Editing a minibinder against a Wolbachia YgjP-like protein

The target is the YgjP-like metallopeptidase domain-containing protein from the Wolbachia endosymbiont of Folsomia candida.

Target sequence: MNNKKKANLILRKRKYFLHLLNSAVDSKCIYLGREFKLCVIKSDSDYVKLYHGVVHIHSRFALSNTRINSIISAWYKKCARIKFNERLSECLFYLTAIKKMIIPHLTMKLCYLKSKIFRYEEMSYVLLLNVSLIKTPISFIDYVIYYLIFHFVLKDKQSSFSFIDILPNDIKKKVLIF

Starting minibinder sequence: SDADAARKQALIVRLAKLSTRLEKLLKKQKKKGSKKTQRKIKKTLKKIRAVYEAYIALSEKDSGGGDGDEKIDEDN

Predicted starting complex, target first:
């Protein structure tokens, strides 16, 4: 009796607390081409976790909208660094090991561009990818990487391939009607 | 420019909506395929391609002042 009553009270307090936190956040974020609701949870540490289709912002402190936006921006940067390096490695493996193309050594840096999604620094072989690209599906991230490599890194050196020819089949499905 | 930044945001939102729709249609086609569902998939892919091309075009634009707020992250 007392344990069941205590458990019900804890669940009511947790539900009410989550409702208050959710009502303090009225925004969504886009991550890898999907919309996610934001939820602020008071906790003993500060971190962001994607859980069951909701972005959970764990914070020791009450959060203003400005602070929430700053936290989400930092989370986007962290995710972009991991994901863009992962996708660059996968795209390079495909192009070199499967398509047998010769590609110079490339590195990636994040950038913040107002309207553009990428730049290429030719002298240093650096791909600059806009953090905002983390909001797009993985297939588009890959498409951008292939586009950069084919048109900016390789340019005229790839007279034996068309851009469409170098794309993996799953990417081709997104850009061709067969 | 500010118009280009707004267009970028609109393209991101549109791509998210189209990607969600494509996922739903692909699941429906796998569960029970139909010519109607296949036509919707083809139409959705055409729209996604248009967004890909529009988004890339923003990065190919020469703009004398449009990206003056560039910031390169020096972290590894």
């Amino acid at each position: 009796m007392n344990n069941k009553k205590k458990a019900n009270l804890i669940l009511r307090k947790r539900k009410y607390f989550l409702h208050l936190l959710n009502s303090a956040v009225d925004s969504k974020c886009i991550y890898l081409g999907r919309e996610f609701k934001l939820c602020v949870i008071k906790s003993d540490s500060d971190y962001v976790k994607l859980y069951h289709g909701v972005v959970h912002i764990h914070s020791r402190f009450a959060l203003s909208n400005t602070r929430i936006n700053s936290i989400i921006s930092a989370w986007y940067k962290k995710c972009a660094r991991i994901k863009f390096n992962e996708r660059l490695s996968e795209c390079l493996f495909y192009l070199t090991a499967i398509k047998k193309m010769i590609i110079p050594h490339l590195t990636m840096k994040l950038c913040y561009l107002k309207s553009k999604i990428f730049r290429y620094e030719e002298m240093s072989y650096v791909l600059l990818l806009n953090v905002s690209l983390i909001k797009t599906p993985i297939s588009f991230i890959d498409y951008v990487i292939y586009y950069l490599i084919f048109h900016f890194v390789l340019k005229d050196k790839q007279s034996s391939f068309s851009f469409i020819d170098i794309l993996p089949n799953d990417i081709k499905k997104k850009v061709l009607i067969f | 420019s500010d118009a280009d930044a707004a267009r970028k945001q609109a393209l991101i939102v549109r791509l998210a909506k189209l990607s969600t729709r494509l996922e739903k249609l692909l699941k429906k086609q796998k569960k029970k395929g139909s010519k109607k569902t296949q036509r919707k998939i083809k139409k959705t892919l055409k729209k996604i391609r248009a967004v890909y091309e529009a988004y890339i075009a923003l990065s190919e634009k020469d703009s004398g002042g449009g990206d003056g707020d560039e910031k390169i992250d020096e972290d590894n």

Every structure here is a computed model, and every binding outcome is a prediction rather than a measurement.

How does the binder mutant p.Ser19Val compare in affinity with our baseline, the starting design? It is predicted to fall far short. Ser19, in the binder's first helix, only grazes target Gly33 and Pro137, and with valine there the binder cannot be placed reliably. So light a contact explains little, though a larger, nonpolar side chain may fit poorly here.

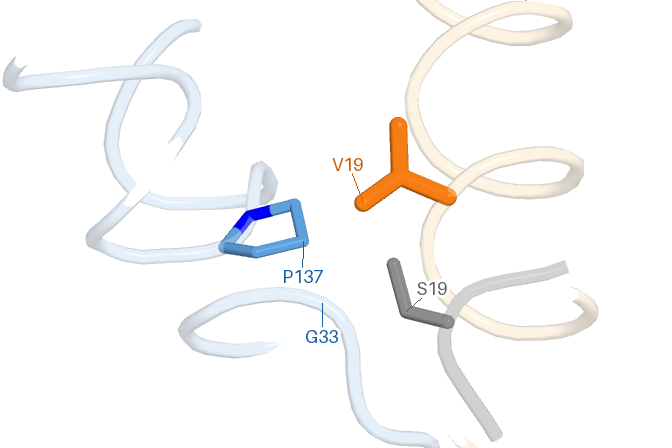
Binder edit p.Ser19Val is shown near target Gly33 and Pro137, with the old side chain gray, the new one orange and target residues blue. Dashes in these pictures mark polar contacts in a single prediction; some don't hold up in repeat predictions, and the text doesn't count them.

What, is the predicted effect of p.Ile72Glu on binding? Negative, and strongly so. Ile72, in the loop that forms the binder's tail, rests against target Leu128, while the mutant has no dependable bound position. A carboxylate is presumably a poor partner for that leucine, and isoleucine stays.

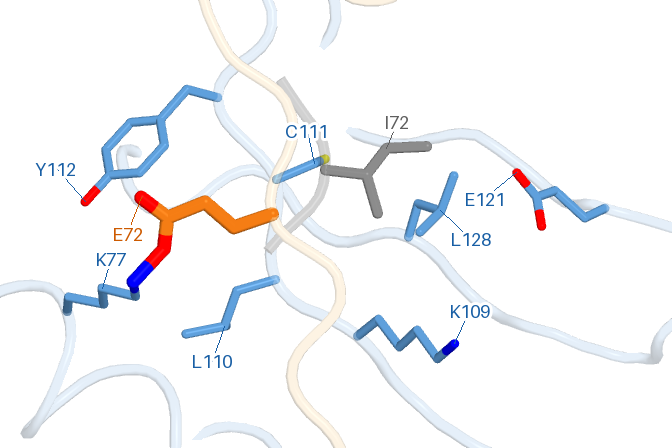
Binder edit p.Ile72Glu is shown with target residues including Lys109, Tyr112, Glu121 and Leu128.

Should we prioritize p.Leu15Tyr when choosing binders to make? No, predicted binding falls sharply. From the first helix, binder Leu15 nestles against target Thr136, Pro137 and Phe140. Tyrosine yields no convincing complex, perhaps because its long, rigid ring and hydroxyl cannot fit where leucine does.

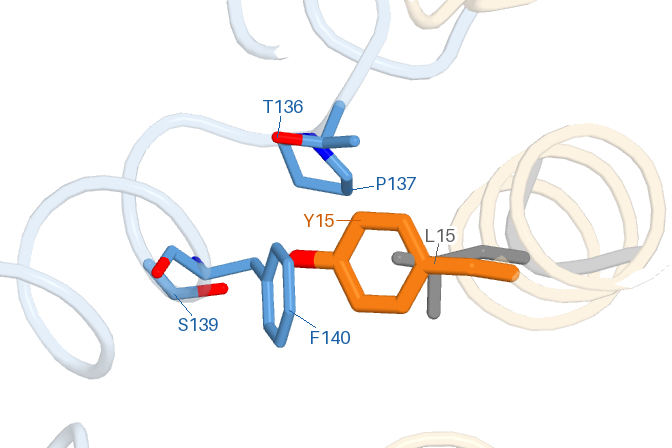
Binder edit p.Leu15Tyr is overlaid on the baseline pose beside target Thr136, Pro137, Ser139 and Phe140.

Is binding enhanced by p.Ile48Tyr? No, it is predicted to be greatly diminished. Ile48, in the binder's second helix, only brushes target Lys174, and with tyrosine the binder's placement becomes uncertain. The contacts give no clear cause, but a lightly engaged residue need not have room around it for a ring.

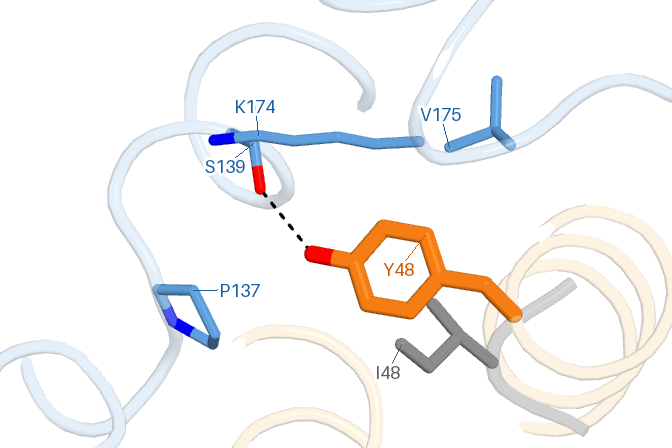
Binder edit p.Ile48Tyr is shown with target Pro137, Ser139, Lys174 and Val175.

Would you class p.Ala16Glu as affinity-enhancing, affinity-reducing or affinity-neutral? Affinity-reducing, by a wide predicted margin. Binder Ala16, in the first helix, lies against target Gly33, and the glutamate mutant finds no trustworthy fit. Glycine has no side chain and allows a close approach, so glutamate may be too large, quite apart from its charge.

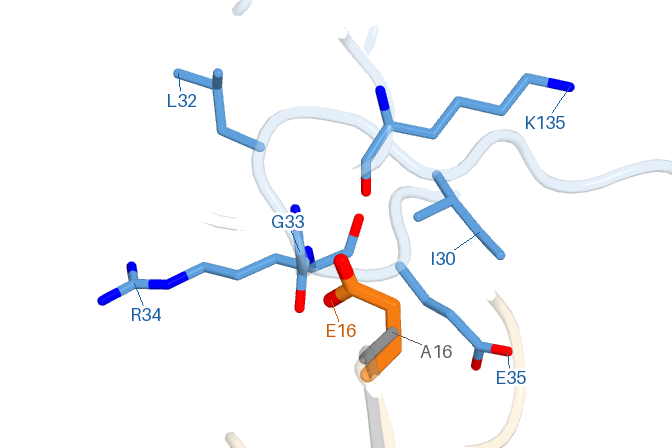
Binder edit p.Ala16Glu is overlaid on the baseline pose near target Ile30, Gly33, Glu35 and Lys135.

How does p.Ala16Gln, at the same position, measure up to the baseline? Its predicted binding is far weaker. Again alanine's contact with target Gly33 gives way to an uncertain complex. Glutamine is about as large as glutamate but uncharged, which points toward size as the shared problem.

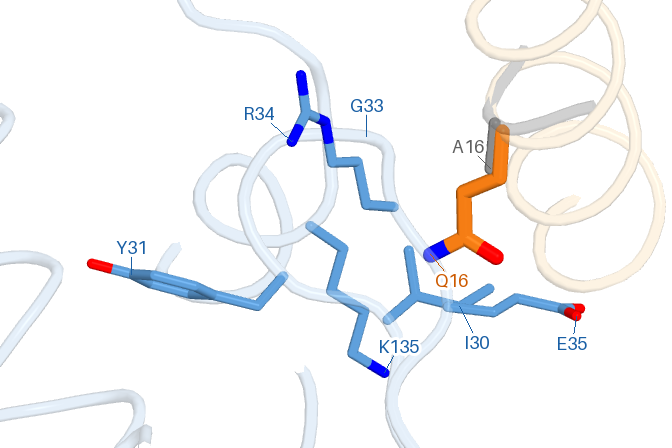
Binder edit p.Ala16Gln is overlaid on the baseline pose near target Ile30, Gly33, Arg34 and Lys135.

What does p.Tyr55Lys do to binding? The predicted effect is negative, and large. Binder Tyr55, in the second helix, leans on target Ile117 and Phe140, whereas lysine leaves no reliable arrangement to inspect. Those partners are hydrophobic, and burying a charge against them is probably costly.

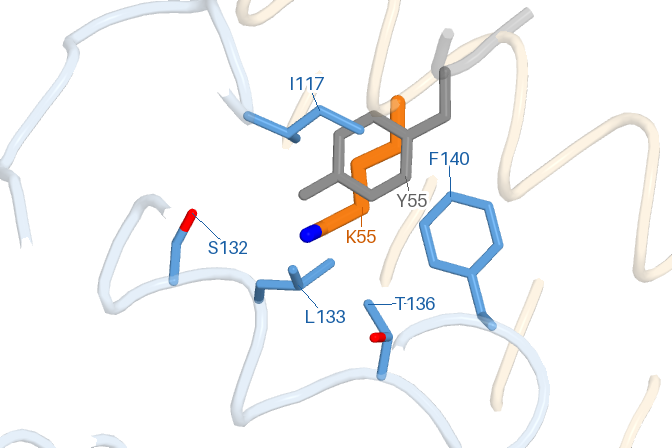
Binder edit p.Tyr55Lys is overlaid on the baseline pose near target Ile117, Thr136 and Phe140.

Does p.Ser19Leu deserve priority? No, binding is expected to drop steeply. Serine's faint contact with target Gly33 and Pro137 is again replaced by a poorly defined complex. Leucine suits helices better than valine does yet fares similarly, suggesting that bulk or the loss of the hydroxyl matters more than helix preference.

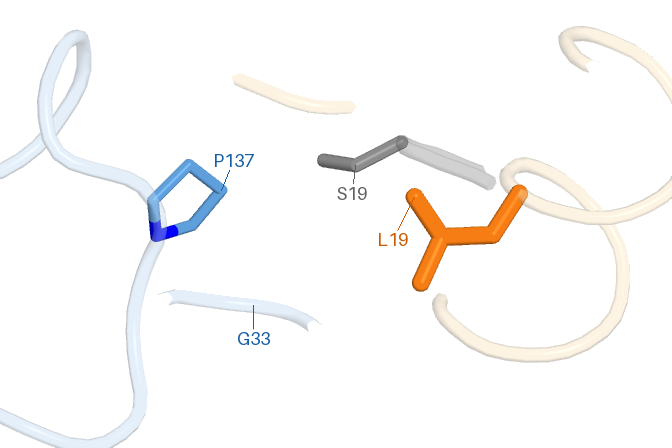
Binder edit p.Ser19Leu is overlaid on the baseline pose beside target Gly33 and Pro137.

Does p.Arg49Pro enhance binding? No, modelled binding is much diminished. Binder Arg49 lies against target Val175 and hydrogen-bonds to its backbone, but the mutant cannot be positioned with confidence. Proline lacks the backbone amide hydrogen that a helix relies on, so it may distort the second helix. This edit alone cannot tell us whether arginine itself matters.

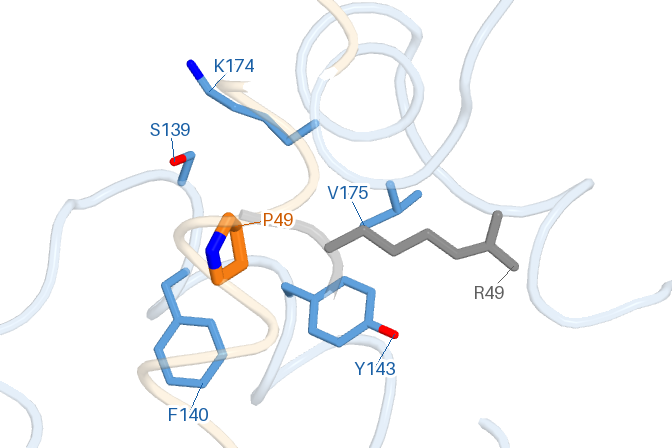
Binder edit p.Arg49Pro is overlaid on the baseline pose near target Tyr143, Lys174 and Val175.

Where does p.Ala16Val belong: enhancing, reducing or neutral? It is predicted to be strongly affinity-reducing. Alanine fits against target Gly33, while valine gives no credible bound model. Charged, polar and nonpolar replacements now agree, so the likeliest reading is that there is room for little more than a methyl group.

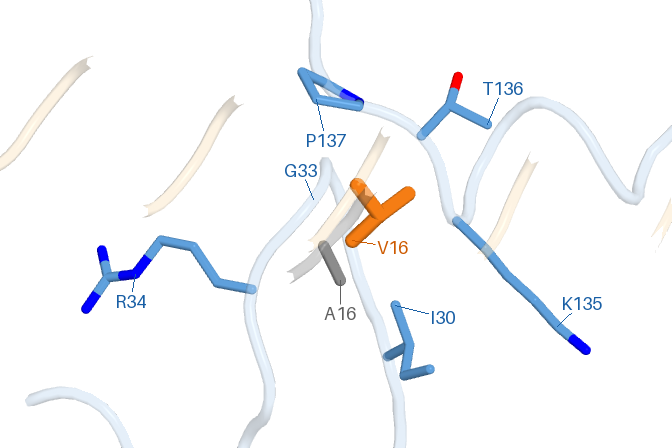
Binder edit p.Ala16Val is shown with target residues including Ile30, Gly33, Lys135 and Pro137.

How does p.Glu23Asp compare with the baseline? It matches it closely in predicted affinity. Binder Glu23, in the first helix, just reaches target Arg34, and the shorter aspartate makes no lasting target contact. That encounter apparently contributes little despite the opposite charges. The starting design remains the baseline.

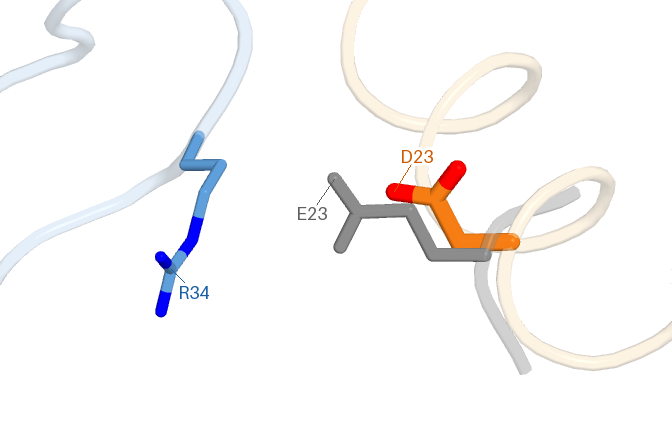
Binder edit p.Glu23Asp is shown with target Arg34.

What verdict describes the effect of p.Lys8Leu on binding? Positive, and the predicted gain is large. Binder Lys8, in the first helix, hydrogen-bonds to the backbone of target Leu113 and Lys114 and rests on Ser115. Leucine keeps the Ser115 contact and gives up those bonds. Elsewhere, binder Ile56 gains packing against target Phe118, binder Asn76 gains a hydrogen bond to the backbone of target Leu110, and binder Ser59 loses its packing against target Lys116.

Hydrogen bonds, then, do not always justify a side chain. Lysine must shed water to make them, and here it brings a positive charge near target Lys114 and Lys116. Leucine plausibly avoids both costs, though the shifts elsewhere may also help. This mutant becomes the baseline.

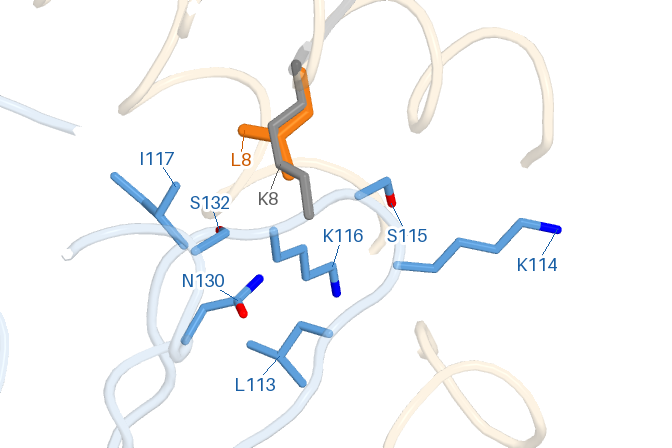
Binder edit p.Lys8Leu is shown with target residues including Leu113, Lys114, Ser115 and Lys116.

Should we prioritize adding p.Tyr55Leu? Yes, predicted binding rises. Leucine touches the same target residues as tyrosine, Ile117 and Phe140. Among the changes elsewhere, binder Asp69 gains a salt bridge to target Lys114, while binder Ile12 loses its packing against target Ile30. Taken with the lysine mutant at position 55, this suggests that the patch prefers a nonpolar side chain and needs neither ring nor hydroxyl. The edit joins p.Lys8Leu in the baseline.

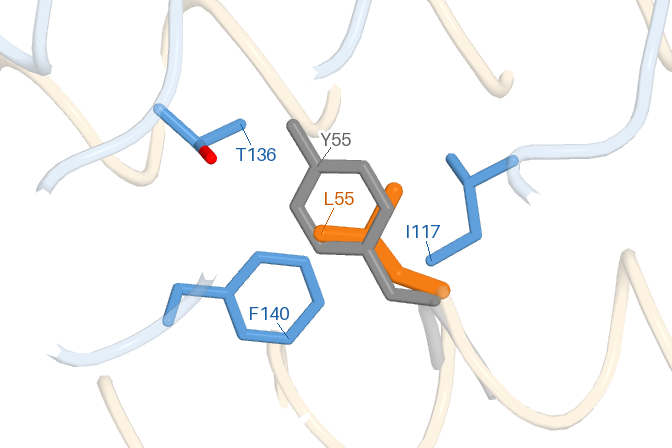
Binder edit p.Tyr55Leu is shown with target Ile117, Thr136 and Phe140.

Is binding enhanced by p.Arg49His? No, the prediction is essentially unaltered. In the current baseline, binder Arg49 rests on target Leu176, and histidine meets Val175 instead. Binder Glu53 gains a hydrogen bond to target Tyr143, while binder Glu70 loses packing against target Arg119. Arginine seems dispensable, which supports a backbone explanation for the proline result. The baseline is unchanged.

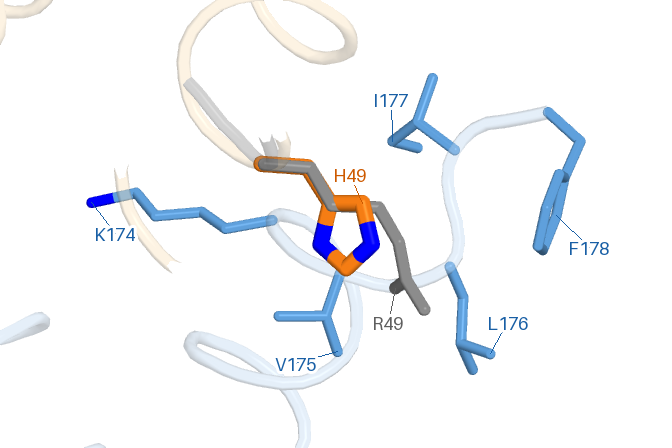
Binder edit p.Arg49His is shown with target residues Lys174 through Phe178.

Is p.Lys42Met affinity-enhancing, affinity-reducing or affinity-neutral? Affinity-neutral, as computed. Binder Lys42, in the second helix, has no persistent target contact, and methionine merely skims target Phe178. The position is probably too peripheral for this swap to matter, and the edit is not kept.

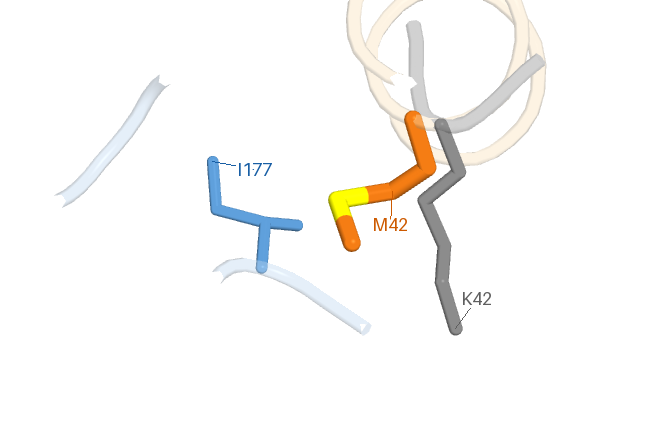
Binder edit p.Lys42Met is shown with target Ile177.

How does p.Asp73Glu stand against the baseline? The two are about level in predicted affinity. Asp73, in the binder's tail, forms salt bridges with target Lys77 and Arg81, packs against Lys77 and Leu110, and pairs backbone to backbone with Leu110. Glutamate retains all but the Arg81 bridge, and binder Arg49 regains its hydrogen bond to the backbone of target Val175. Preserving the charge and backbone pairing may be enough. Aspartate stays.

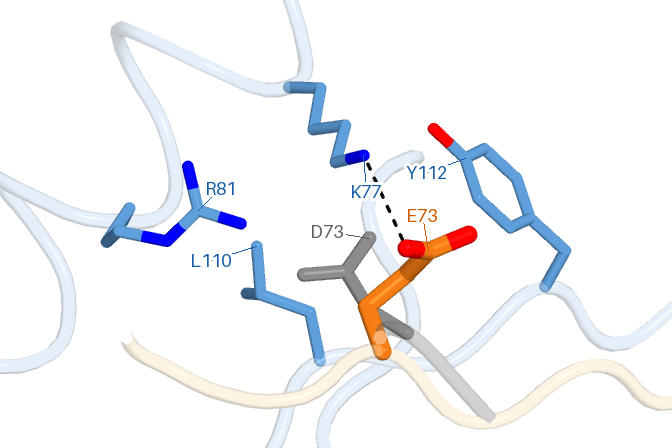
Binder edit p.Asp73Glu is shown with target Lys77, Arg81, Leu110 and Tyr112.

What, is the predicted effect of p.Arg49Phe on binding? Neutral. Like histidine, phenylalanine trades arginine's contact with target Leu176 for one with Val175. Binder Asp67 gains a hydrogen bond to target Ser115, and binder Lys71 loses packing against target Tyr112. Position 49 appears to accept varied side chains provided they can sit in a helix. This edit is not carried forward.

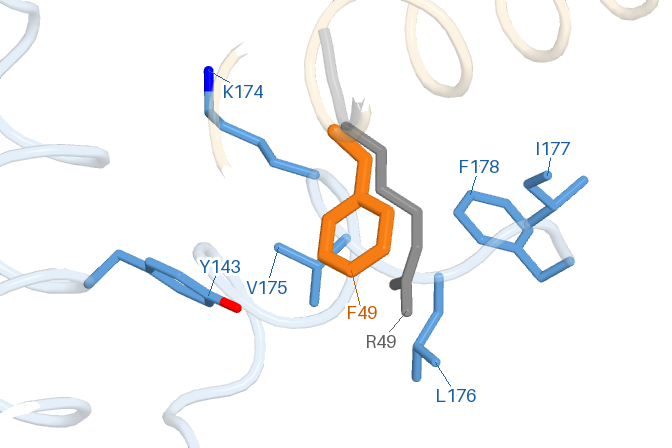
Binder edit p.Arg49Phe is shown with target Tyr143 and Lys174 through Phe178.

The best design overall carries p.Lys8Leu and p.Tyr55Leu. It is predicted to bind far better than the starting design, and its interface is modelled with confidence.

Final sequence: SDADAARLQALIVRLAKLSTRLEKLLKKQKKKGSKKTQRKIKKTLKKIRAVYEALIALSEKDSGGGDGDEKIDEDN

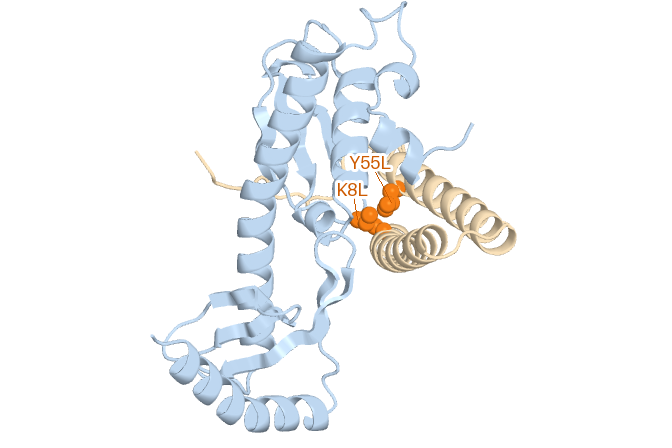
The whole final complex is shown with the target pale blue, the binder pale orange and the side chains from p.Lys8Leu and p.Tyr55Leu as orange spheres.

So what does this target want from a binder? In the first helix, the predictions favor leucine over lysine at position 8, beside target Ser115 and Lys116. They also favor leucine at 15, against target Thr136, Pro137 and Phe140, and small residues near target Gly33, namely alanine at 16 and serine at 19.

In the second helix, they favor leucine at 55, against target Ile117 and Phe140, and isoleucine over tyrosine at 48. Binder Tyr52, Ile56, Ser59 and Glu60 also engage the target's aromatic surface of Phe118, Phe140, Tyr143 and Tyr147, although no edit tests them. In the tail, the models favor a hydrophobic residue at 72 against target Leu128, and accept either acidic residue at 73 beside target Lys77.

The swaps tried at binder positions 23 and 42 make little predicted difference, as does histidine or phenylalanine at 49. What the predictions disfavor is added bulk at 15, 16, 19 and 48, a charge on the hydrophobic contacts at 55 and 72, and proline within the helix at 49.